Editing a minibinder against 5-formyltetrahydrofolate cyclo-ligase

The target is 5-formyltetrahydrofolate cyclo-ligase from Haloferula.

Target sequence: MQETSPGPKAGKADWRRWLRRILASIDDPDAQSCRIRSQLVDHLGSHPPRCIATFSALPGEPALLDLIGTQPDHRWVLPRVIGDELLFHQIDHPEQLQTGAFGIAEPPADLPLVAIEEIDLFLCPGLGFDQRGMRLGRGKGFYDRTLTAAKATAQRIGIAYLEQIVPRIPCDPHDVPMDRIISSNGVITCENP

Starting binder: MILTIEEIFELYRYMQQGGELEEAELILMINSIADYLESDGAEELEAEAAKQGSNIIDTILFR

Modelled complex:
């Protein structure tokens, strides 16, 4: 039996542990990922072509990589970890990716780097999100530092299974909120602080 | 439930040799790594990952 969610005074560590435990209970994650990709395509179709940072999904993260092939009018970049920073590499075809840890795809280091200032849209994974746009990551602050360095006009979309959307994420003053959250139920426009 | 550091890297080596894990096993492995990184065991896990030449910790932590 899954434990009840953490209480209103619980900190980030308690929320991370709880959210990690629910990953095994996510209902039909392949179907949710398919609907999320469809919602994202509809959202992107209402905007001009963009430079979009996406991610290669861990287990428990929605799968988005098919979009690189099916949405070629956009410029797609993927992160690679270097020290305590994320560097972004341009990917033109999914076949350019190589197998990394946990069998997931990662960009080879020799693909072109794209400066953070060129990225118009960040698709962000996380353990959890709330309707204010707060995102709870895995604890090392890579996305928070990256998003703080991004250009002021860059948009941030949290990509979430339904189970990862919770009433209220504990937050710190320096956490960067999402502008929107996309799930299988559609697009949440966040009430940012 | 949590895997030991030895069990984590047994699964890592299995995957390096072409083995496939079920999603539940991958989730358990990832969650065990996260629990170690939040505990006194973090240094030992990091040392073993470095010894194996593995980026599994970085792959998890940048999320």
């Amino acid at each position: 039996m899954q434990e009840t969610s953490p209480g209103p005074k619980a900190g980030k560590a308690d929320w991370r542990r709880w959210l990690r435990r629910i990953l095994a209970s996510i209902d039909d994650p392949d179907a949710q990922s398919c609907r999320i990709r469809s919602q994202l395509v509809d959202h992107l179709g209402s905007h001009p072509p963009r430079c979009i940072a996406t991610f290669s999904a861990l287990p428990g993260e929605p799968a988005l990589l098919d979009l690189i092939g099916t949405q070629p009018d956009h410029r797609w970049v993927l992160p690679r970890v270097i020290g305590d920073e994320l560097l972004f590499h341009q990917i033109d075809h999914p076949e350019q990716l190589q197998t990394g840890a946990f069998g997931i795809a990662e960009p080879p280091a020799d693909l072109p780097l794209v400066a953070i200032e060129e990225i118009d849209l960040f698709l962000c994974p996380g353990l959890g999100f709330d309707q204010r746009g707060m995102r709870l990551g895995r604890g090392k602050g890579f996305y928070d530092r990256t998003l703080t360095a991004a250009k002021a006009t860059a948009q941030r979309i949290g990509i979430a299974y339904l189970e990862q959307i919770v009433p209220r994420i504990p937050c710190d003053p320096h956490d960067v909120p999402m502008d929107r959250i996309i799930s299988s139920n559609g697009v949440i426009t966040c009430e940012n602080p | 439930m949590i895997l030991t550091i030895e069990e984590i890297f047994e699964l890592y080596r299995y995957m390096q040799q072409g083995g496939e894990l079920e999603e539940a096993e991958l989730i358990l492995m990832i969650n065990s790594i996260a629990d170690y990184l939040e505990s006194d065991g973090a240094e030992e896990l990091e040392a073993e990952a470095a010894k194996q030449g593995s980026n599994i910790i970085d792959t998890i932590l940048f999320r």

All structures and outcomes here are computed from a structural model, so they are plausible but unmeasured.

Problem: The binder's Asp58 rests against the target's Val81. What does Asp58 to Glu do?

Solution: Predicted binding is about the same, and the starting design remains the incumbent. The longer acid only grazes Val81, suggesting that this contact matters little.

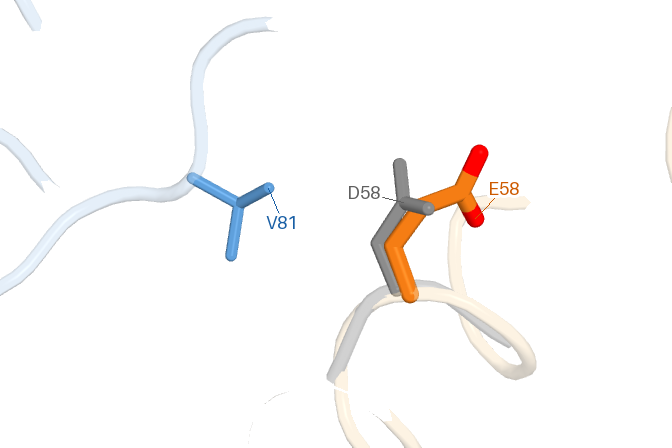
Asp58 to Glu beside target Val81, with the old side chain gray, the new one orange and the target's residues blue. Dashes in these pictures mark polar contacts in a single prediction; the discussion ignores those that don't recur across predictions.

Problem: Binder Glu38 forms salt bridges with target Arg17 and Arg20. How does Glu38 to Tyr fare?

Solution: The calculation disfavors it. Tyrosine hydrogen bonds to the backbone of target Arg138 and Gly139, which apparently cannot replace the charge pairing.

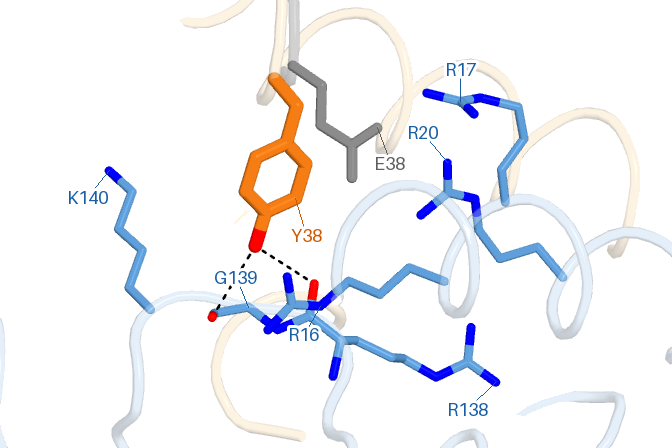
Glu38 to Tyr with target Arg17, Arg20, Arg138 and Gly139.

Problem: Ile30, in the binder's second helix, lies against target Pro59 and Phe102. What about Ile30 to Tyr?

Solution: This variant is a poorer predicted binder. The ring meets target Leu58 instead, and other contacts rearrange, with binder Ile33 leaving Phe102. Tyrosine may be too bulky here.

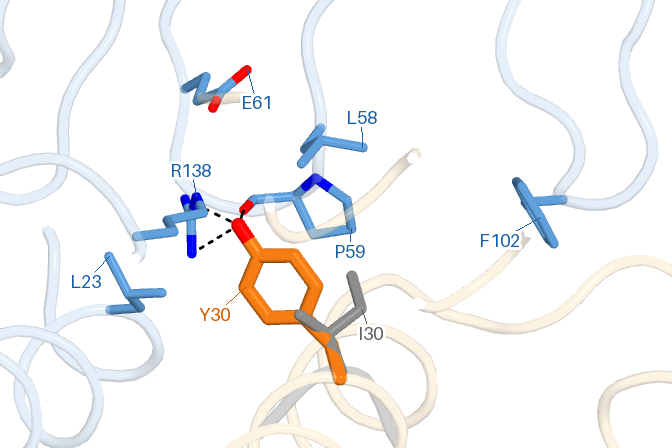
Ile30 to Tyr among target Leu58, Pro59 and Phe102.

Problem: Binder Glu23 skims target Pro59 and Gly60, while binder Glu38 pairs with the arginines. What follows from Glu23 to Lys with Glu38 to Ile?

Solution: The pair is predicted to destabilize the complex. Lysine only brushes target Pro29, and isoleucine hardly reaches target Arg17. Lost salt bridges are a likely cause, though neither edit is isolated.

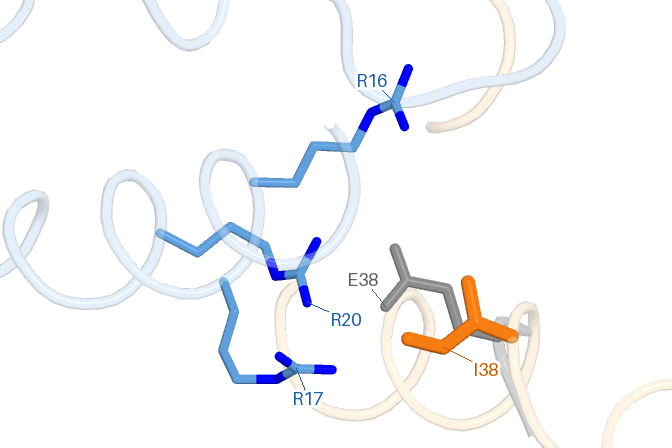
Glu38 to Ile near target Arg16, Arg17 and Arg20.

Problem: Binder Gln16 has no lasting target contact, and binder Ile33 touches target Phe102. What happens with Gln16 to Glu and Ile33 to Met?

Solution: The calculation is indifferent, and neither edit is kept. Glutamate also stays clear of the target, while methionine still meets Phe102, probably serving the same hydrophobic role.

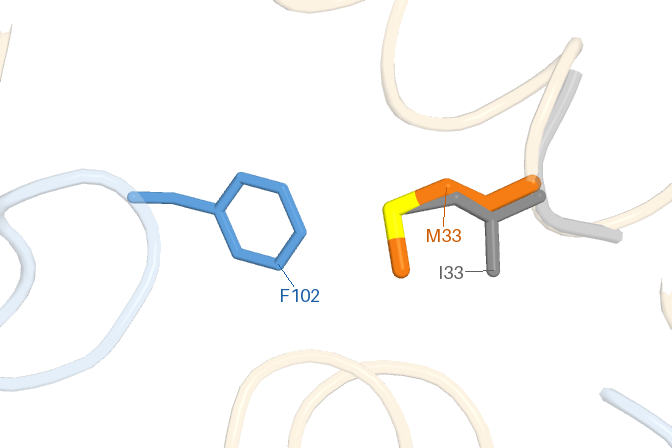
Ile33 to Met beside target Phe102.

Problem: Glu38 to Asp shortens the binder acid that bridges target Arg17 and Arg20. Does length matter?

Solution: Computed stability hardly changes, so the incumbent stays. Aspartate retains the bridge to Arg20, hinting that negative charge matters more than reaching Arg17.

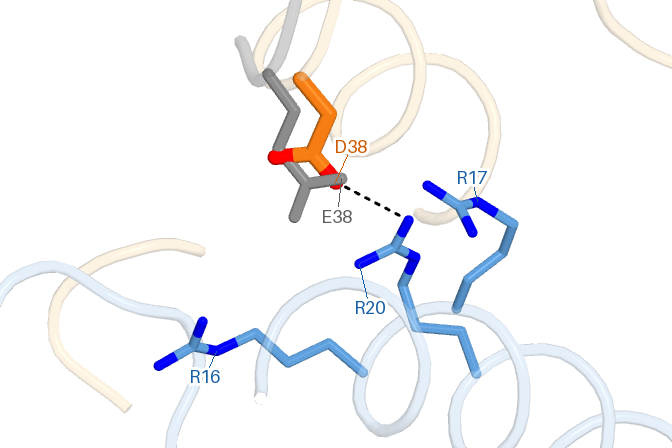
Glu38 to Asp near target Arg16, Arg17 and Arg20.

Problem: In the binder's fourth helix, Asn55 grazes target Ala101 and Glu106, and Ile60 contacts target Phe102. How do Asn55 to Met and Ile60 to Trp fare?

Solution: Together they are computed to be unfavorable. Methionine skims Ala101 and tryptophan spans target Phe102 and Arg138, but binder Asn31 loses its hydrogen bond to target Arg20. Added bulk from either edit may shift the binder.

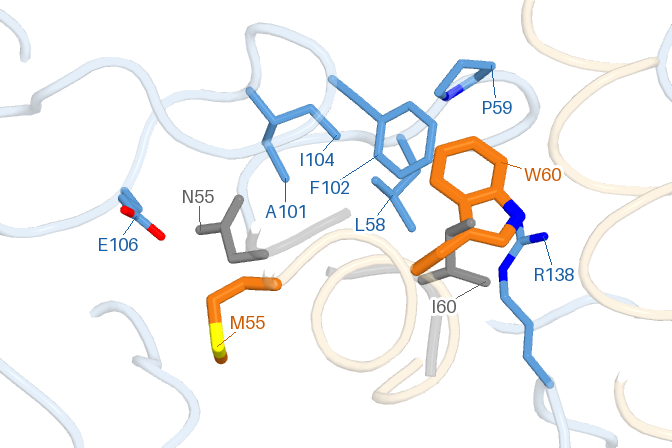
Ile60 to Trp and Asn55 to Met with target Ala101, Phe102, Glu106 and Arg138.

Problem: The binder's last residue, Arg63, forms a salt bridge with target Glu61, hydrogen bonds with target Ser56 and Arg135, and lies against target Leu58 and Arg138. What if Arg63 to Val accompanies Ile30 to Trp, over target Pro59 and Phe102?

Solution: The variant is strongly disfavored by the calculation. It cannot be placed reliably on the target, so its contacts are unknown. Lost polar bonds, crowding or both could be responsible.

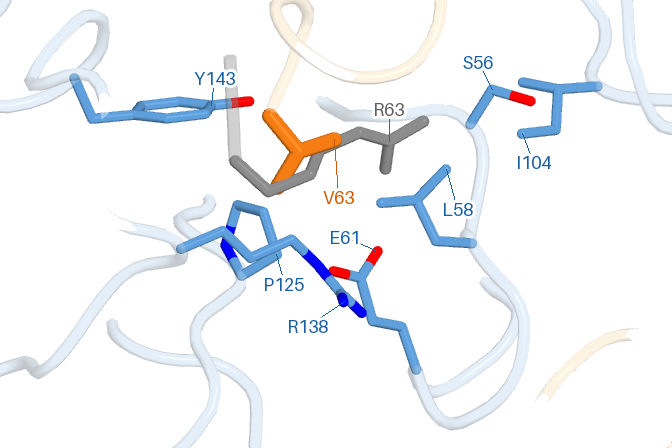
Arg63 to Val with target Ser56, Leu58, Glu61 and Arg138.

Problem: Binder Ala34 sits against target Arg20. What comes of Ala34 to Trp with Arg63 to His, which replaces the partner of target Glu61?

Solution: The result is a poorer predicted binder. Tryptophan adds contact with target Leu127 and Arg138. Histidine hydrogen bonds to Glu61 but lacks the salt bridge and the bond to the target's Ser56 backbone. That may be the cost, though tryptophan could contribute.

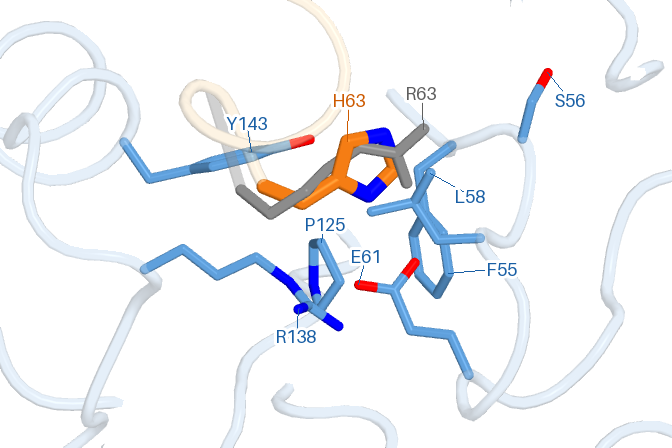
Arg63 to His with target Ser56, Leu58 and Glu61.

Problem: Binder Ile27 touches target Leu23, and binder Ile30 covers target Pro59 and Phe102. What do Ile27 to Met and Ile30 to Val change?

Solution: Predicted binding stays level, and the edits are dropped. Those contacts survive and methionine also reaches Pro59, so this patch seems to accept modest hydrophobic swaps.

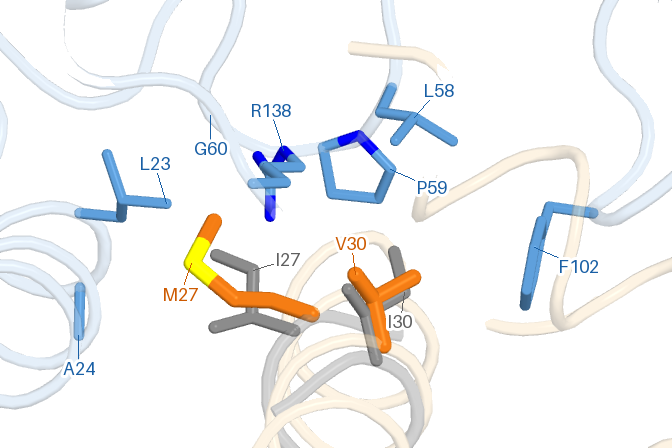
Ile30 to Val and Ile27 to Met with target Leu23, Pro59 and Phe102.

Problem: Binder Arg63 links target Glu61 and the backbone of target Ser56. What does Arg63 to Leu do alone?

Solution: It is predicted to destabilize the complex severely. No dependable bound arrangement emerges. Leucine offers neither charge nor side-chain hydrogen bonds, which suggests that arginine's polar tip anchors the binder.

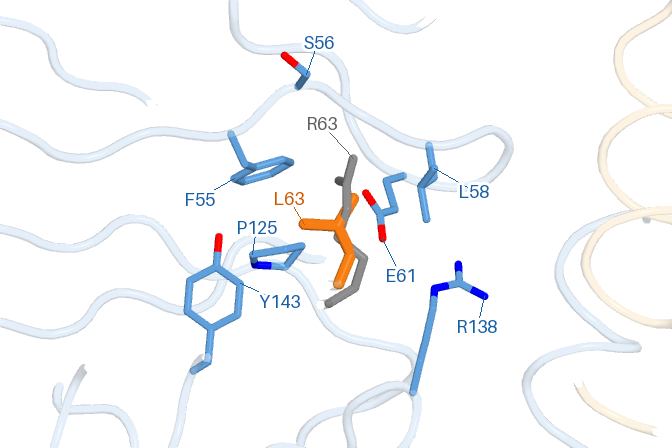
Arg63 to Leu with target Ser56, Leu58 and Glu61.

Problem: Binder Asn31 lies along target Arg20 and hydrogen bonds to its backbone. How does Asn31 to Tyr compare?

Solution: The edit is computed to be unfavorable. Tyrosine still touches Arg20, but the hydrogen bond disappears, as does binder Asp35's salt bridge to that arginine. The ring probably disrupts this polar cluster.

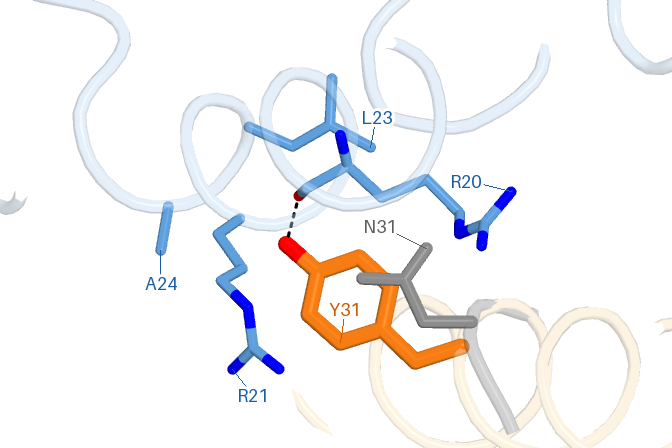
Asn31 to Tyr near target Arg20, Arg21, Leu23 and Ala24.

Problem: Glu38 to Gln puts an amide in place of the binder acid facing target Arg17 and Arg20. What is the effect?

Solution: The calculation disfavors the swap. Glutamine makes only glancing contact with target Ala13, Arg16 and Arg20. Since it closely matches glutamate in size, the missing charge is the likeliest explanation.

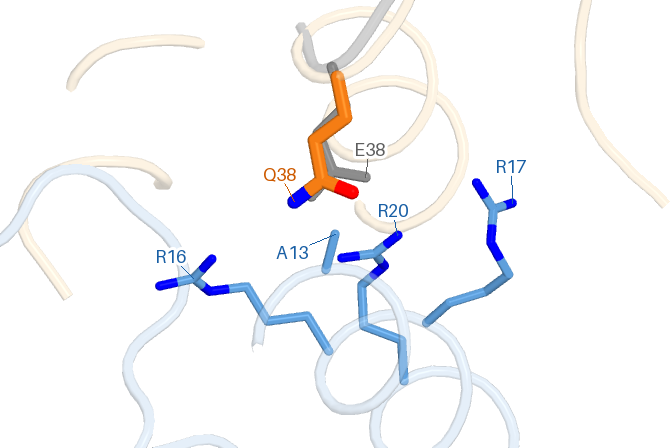
Glu38 to Gln near target Ala13, Arg16, Arg17 and Arg20.

Problem: Binder Leu26 nestles against target Pro59 and Phe102. What happens when Leu26 to Glu joins Glu38 to Ser, opposite the target's arginines?

Solution: This is a far poorer predicted binder. The new glutamate keeps only Pro59, serine finds no steady partner, and binder Ile33 and Thr59 lose Phe102. Charge in a hydrophobic patch may compound the missing salt bridges, but the effects cannot be separated.

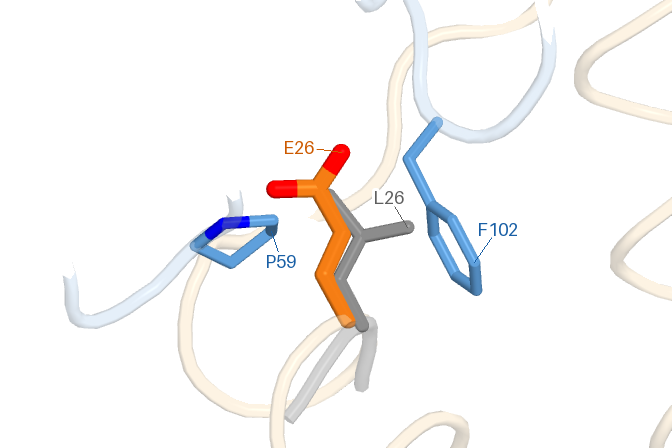
Leu26 to Glu beside target Pro59 and Phe102.

Problem: Binder Asp35 forms a salt bridge with target Arg20, while Gly41, in a binder loop, has no lasting target contact. What about Asp35 to Glu with Gly41 to Ser?

Solution: The pair is predicted to stabilize the complex, and this variant becomes the incumbent. Glutamate makes the same bridge and serine stays off the target, so the contacts neither explain the gain nor show which edit supplies it.

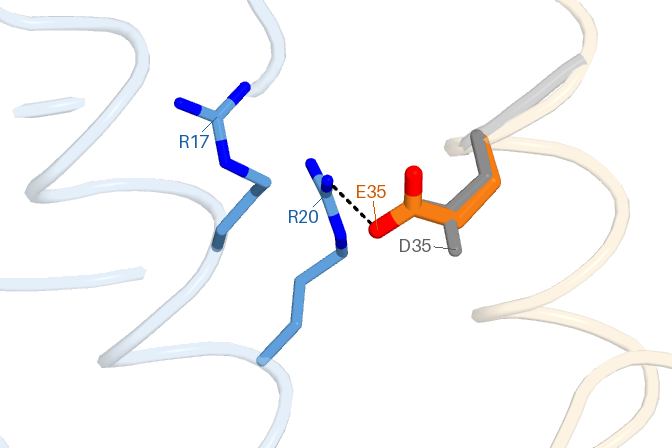
Asp35 to Glu near target Arg17 and Arg20.

Problem: In the new incumbent, binder Glu23 rests on target Pro59. What does Glu23 to Tyr do?

Solution: It is favored by the calculation and carried forward. Tyrosine hydrogen bonds to the backbone of target Leu23 and lies against target Pro29 and Gly60. Binder Ile60 gains target Leu58, while binder Leu26 leaves target Phe102. A ring with a polar tip seems to suit this mix of nonpolar surface and exposed backbone.

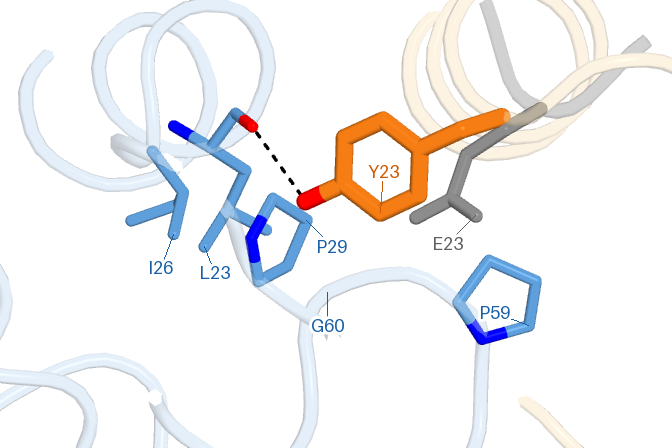
Glu23 to Tyr among target Leu23, Pro29, Pro59 and Gly60.

Problem: Binder Phe62 sits among target Pro79, Val81, Leu86, Phe142 and Tyr143. How does Phe62 to Ala fare?

Solution: The edit is computed to be about neutral, and the incumbent keeps phenylalanine. Alanine touches only Phe142. The contacts do not explain why losing so much packing costs so little.

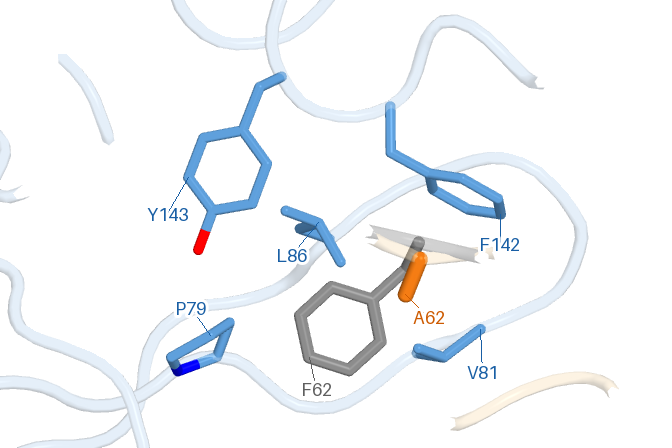
Phe62 to Ala among target Pro79, Val81, Leu86, Phe142 and Tyr143.

Problem: Binder Ile56 leans on target Ala101 and Phe102. What if Ile56 to Asp accompanies Phe62 to Ala in its hydrophobic pocket?

Solution: The combination is computed to be highly unfavorable. Aspartate hydrogen bonds to the backbone of Ala101 and Phe102, alanine again meets only target Phe142, and binder Ile30 loses target Leu58 and Phe102. Since Phe62 to Ala alone is neutral, the aspartate is implicated, perhaps through burying a charge, though the damage may require both edits.

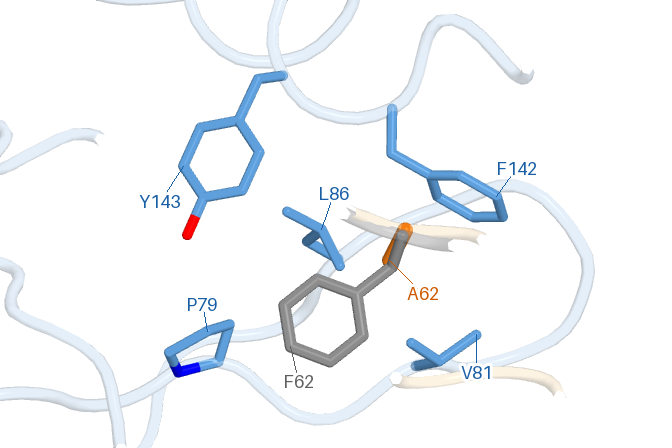
Phe62 to Ala with target Val81, Phe142 and Tyr143.

The best design overall carries Glu23 to Tyr, Asp35 to Glu and Gly41 to Ser. It is a far better predicted binder than the start, with a confidently modelled interface.

Final binder: MILTIEEIFELYRYMQQGGELEYAELILMINSIAEYLESDSAEELEAEAAKQGSNIIDTILFR

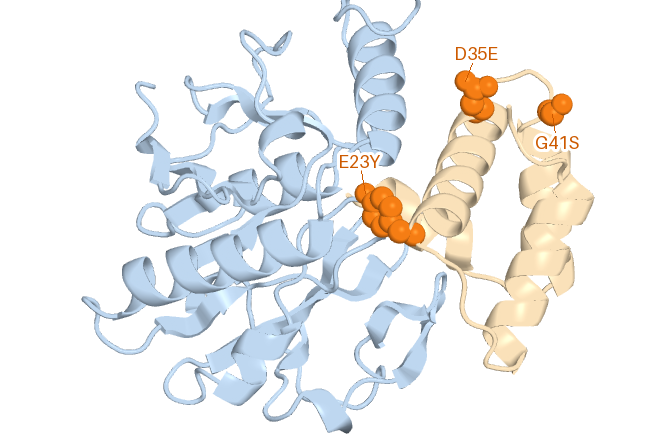
The final complex, with the target pale blue, the binder pale orange and the side chains that differ from the start as orange spheres.

Against this target, the predictions favor a hydrophobic center flanked by matched charges. Binder Met15, Leu26, Met29, Ile30, Ile33, Ile56, Thr59 and Ile60 cover the patch around target Pro59 and Phe102. Modest hydrophobic swaps are tolerated there, while variants with large rings at binder positions 30 or 60, or acids at 26 or 56, fare worse, mostly alongside other edits. Binder Phe62 fills a pocket but appears dispensable on its own.

Around that center, the calculation favors a binder with arginine at 63 for target Glu61 and Ser56, an acid at 38 and a small amide at 31 for target Arg20, and tyrosine at 23 to reach the backbone of target Leu23. Binder Glu35 and Ser41 are favored as a pair. The clearest things to avoid are replacing binder Arg63 with a hydrophobic residue and removing the negative charge at binder position 38.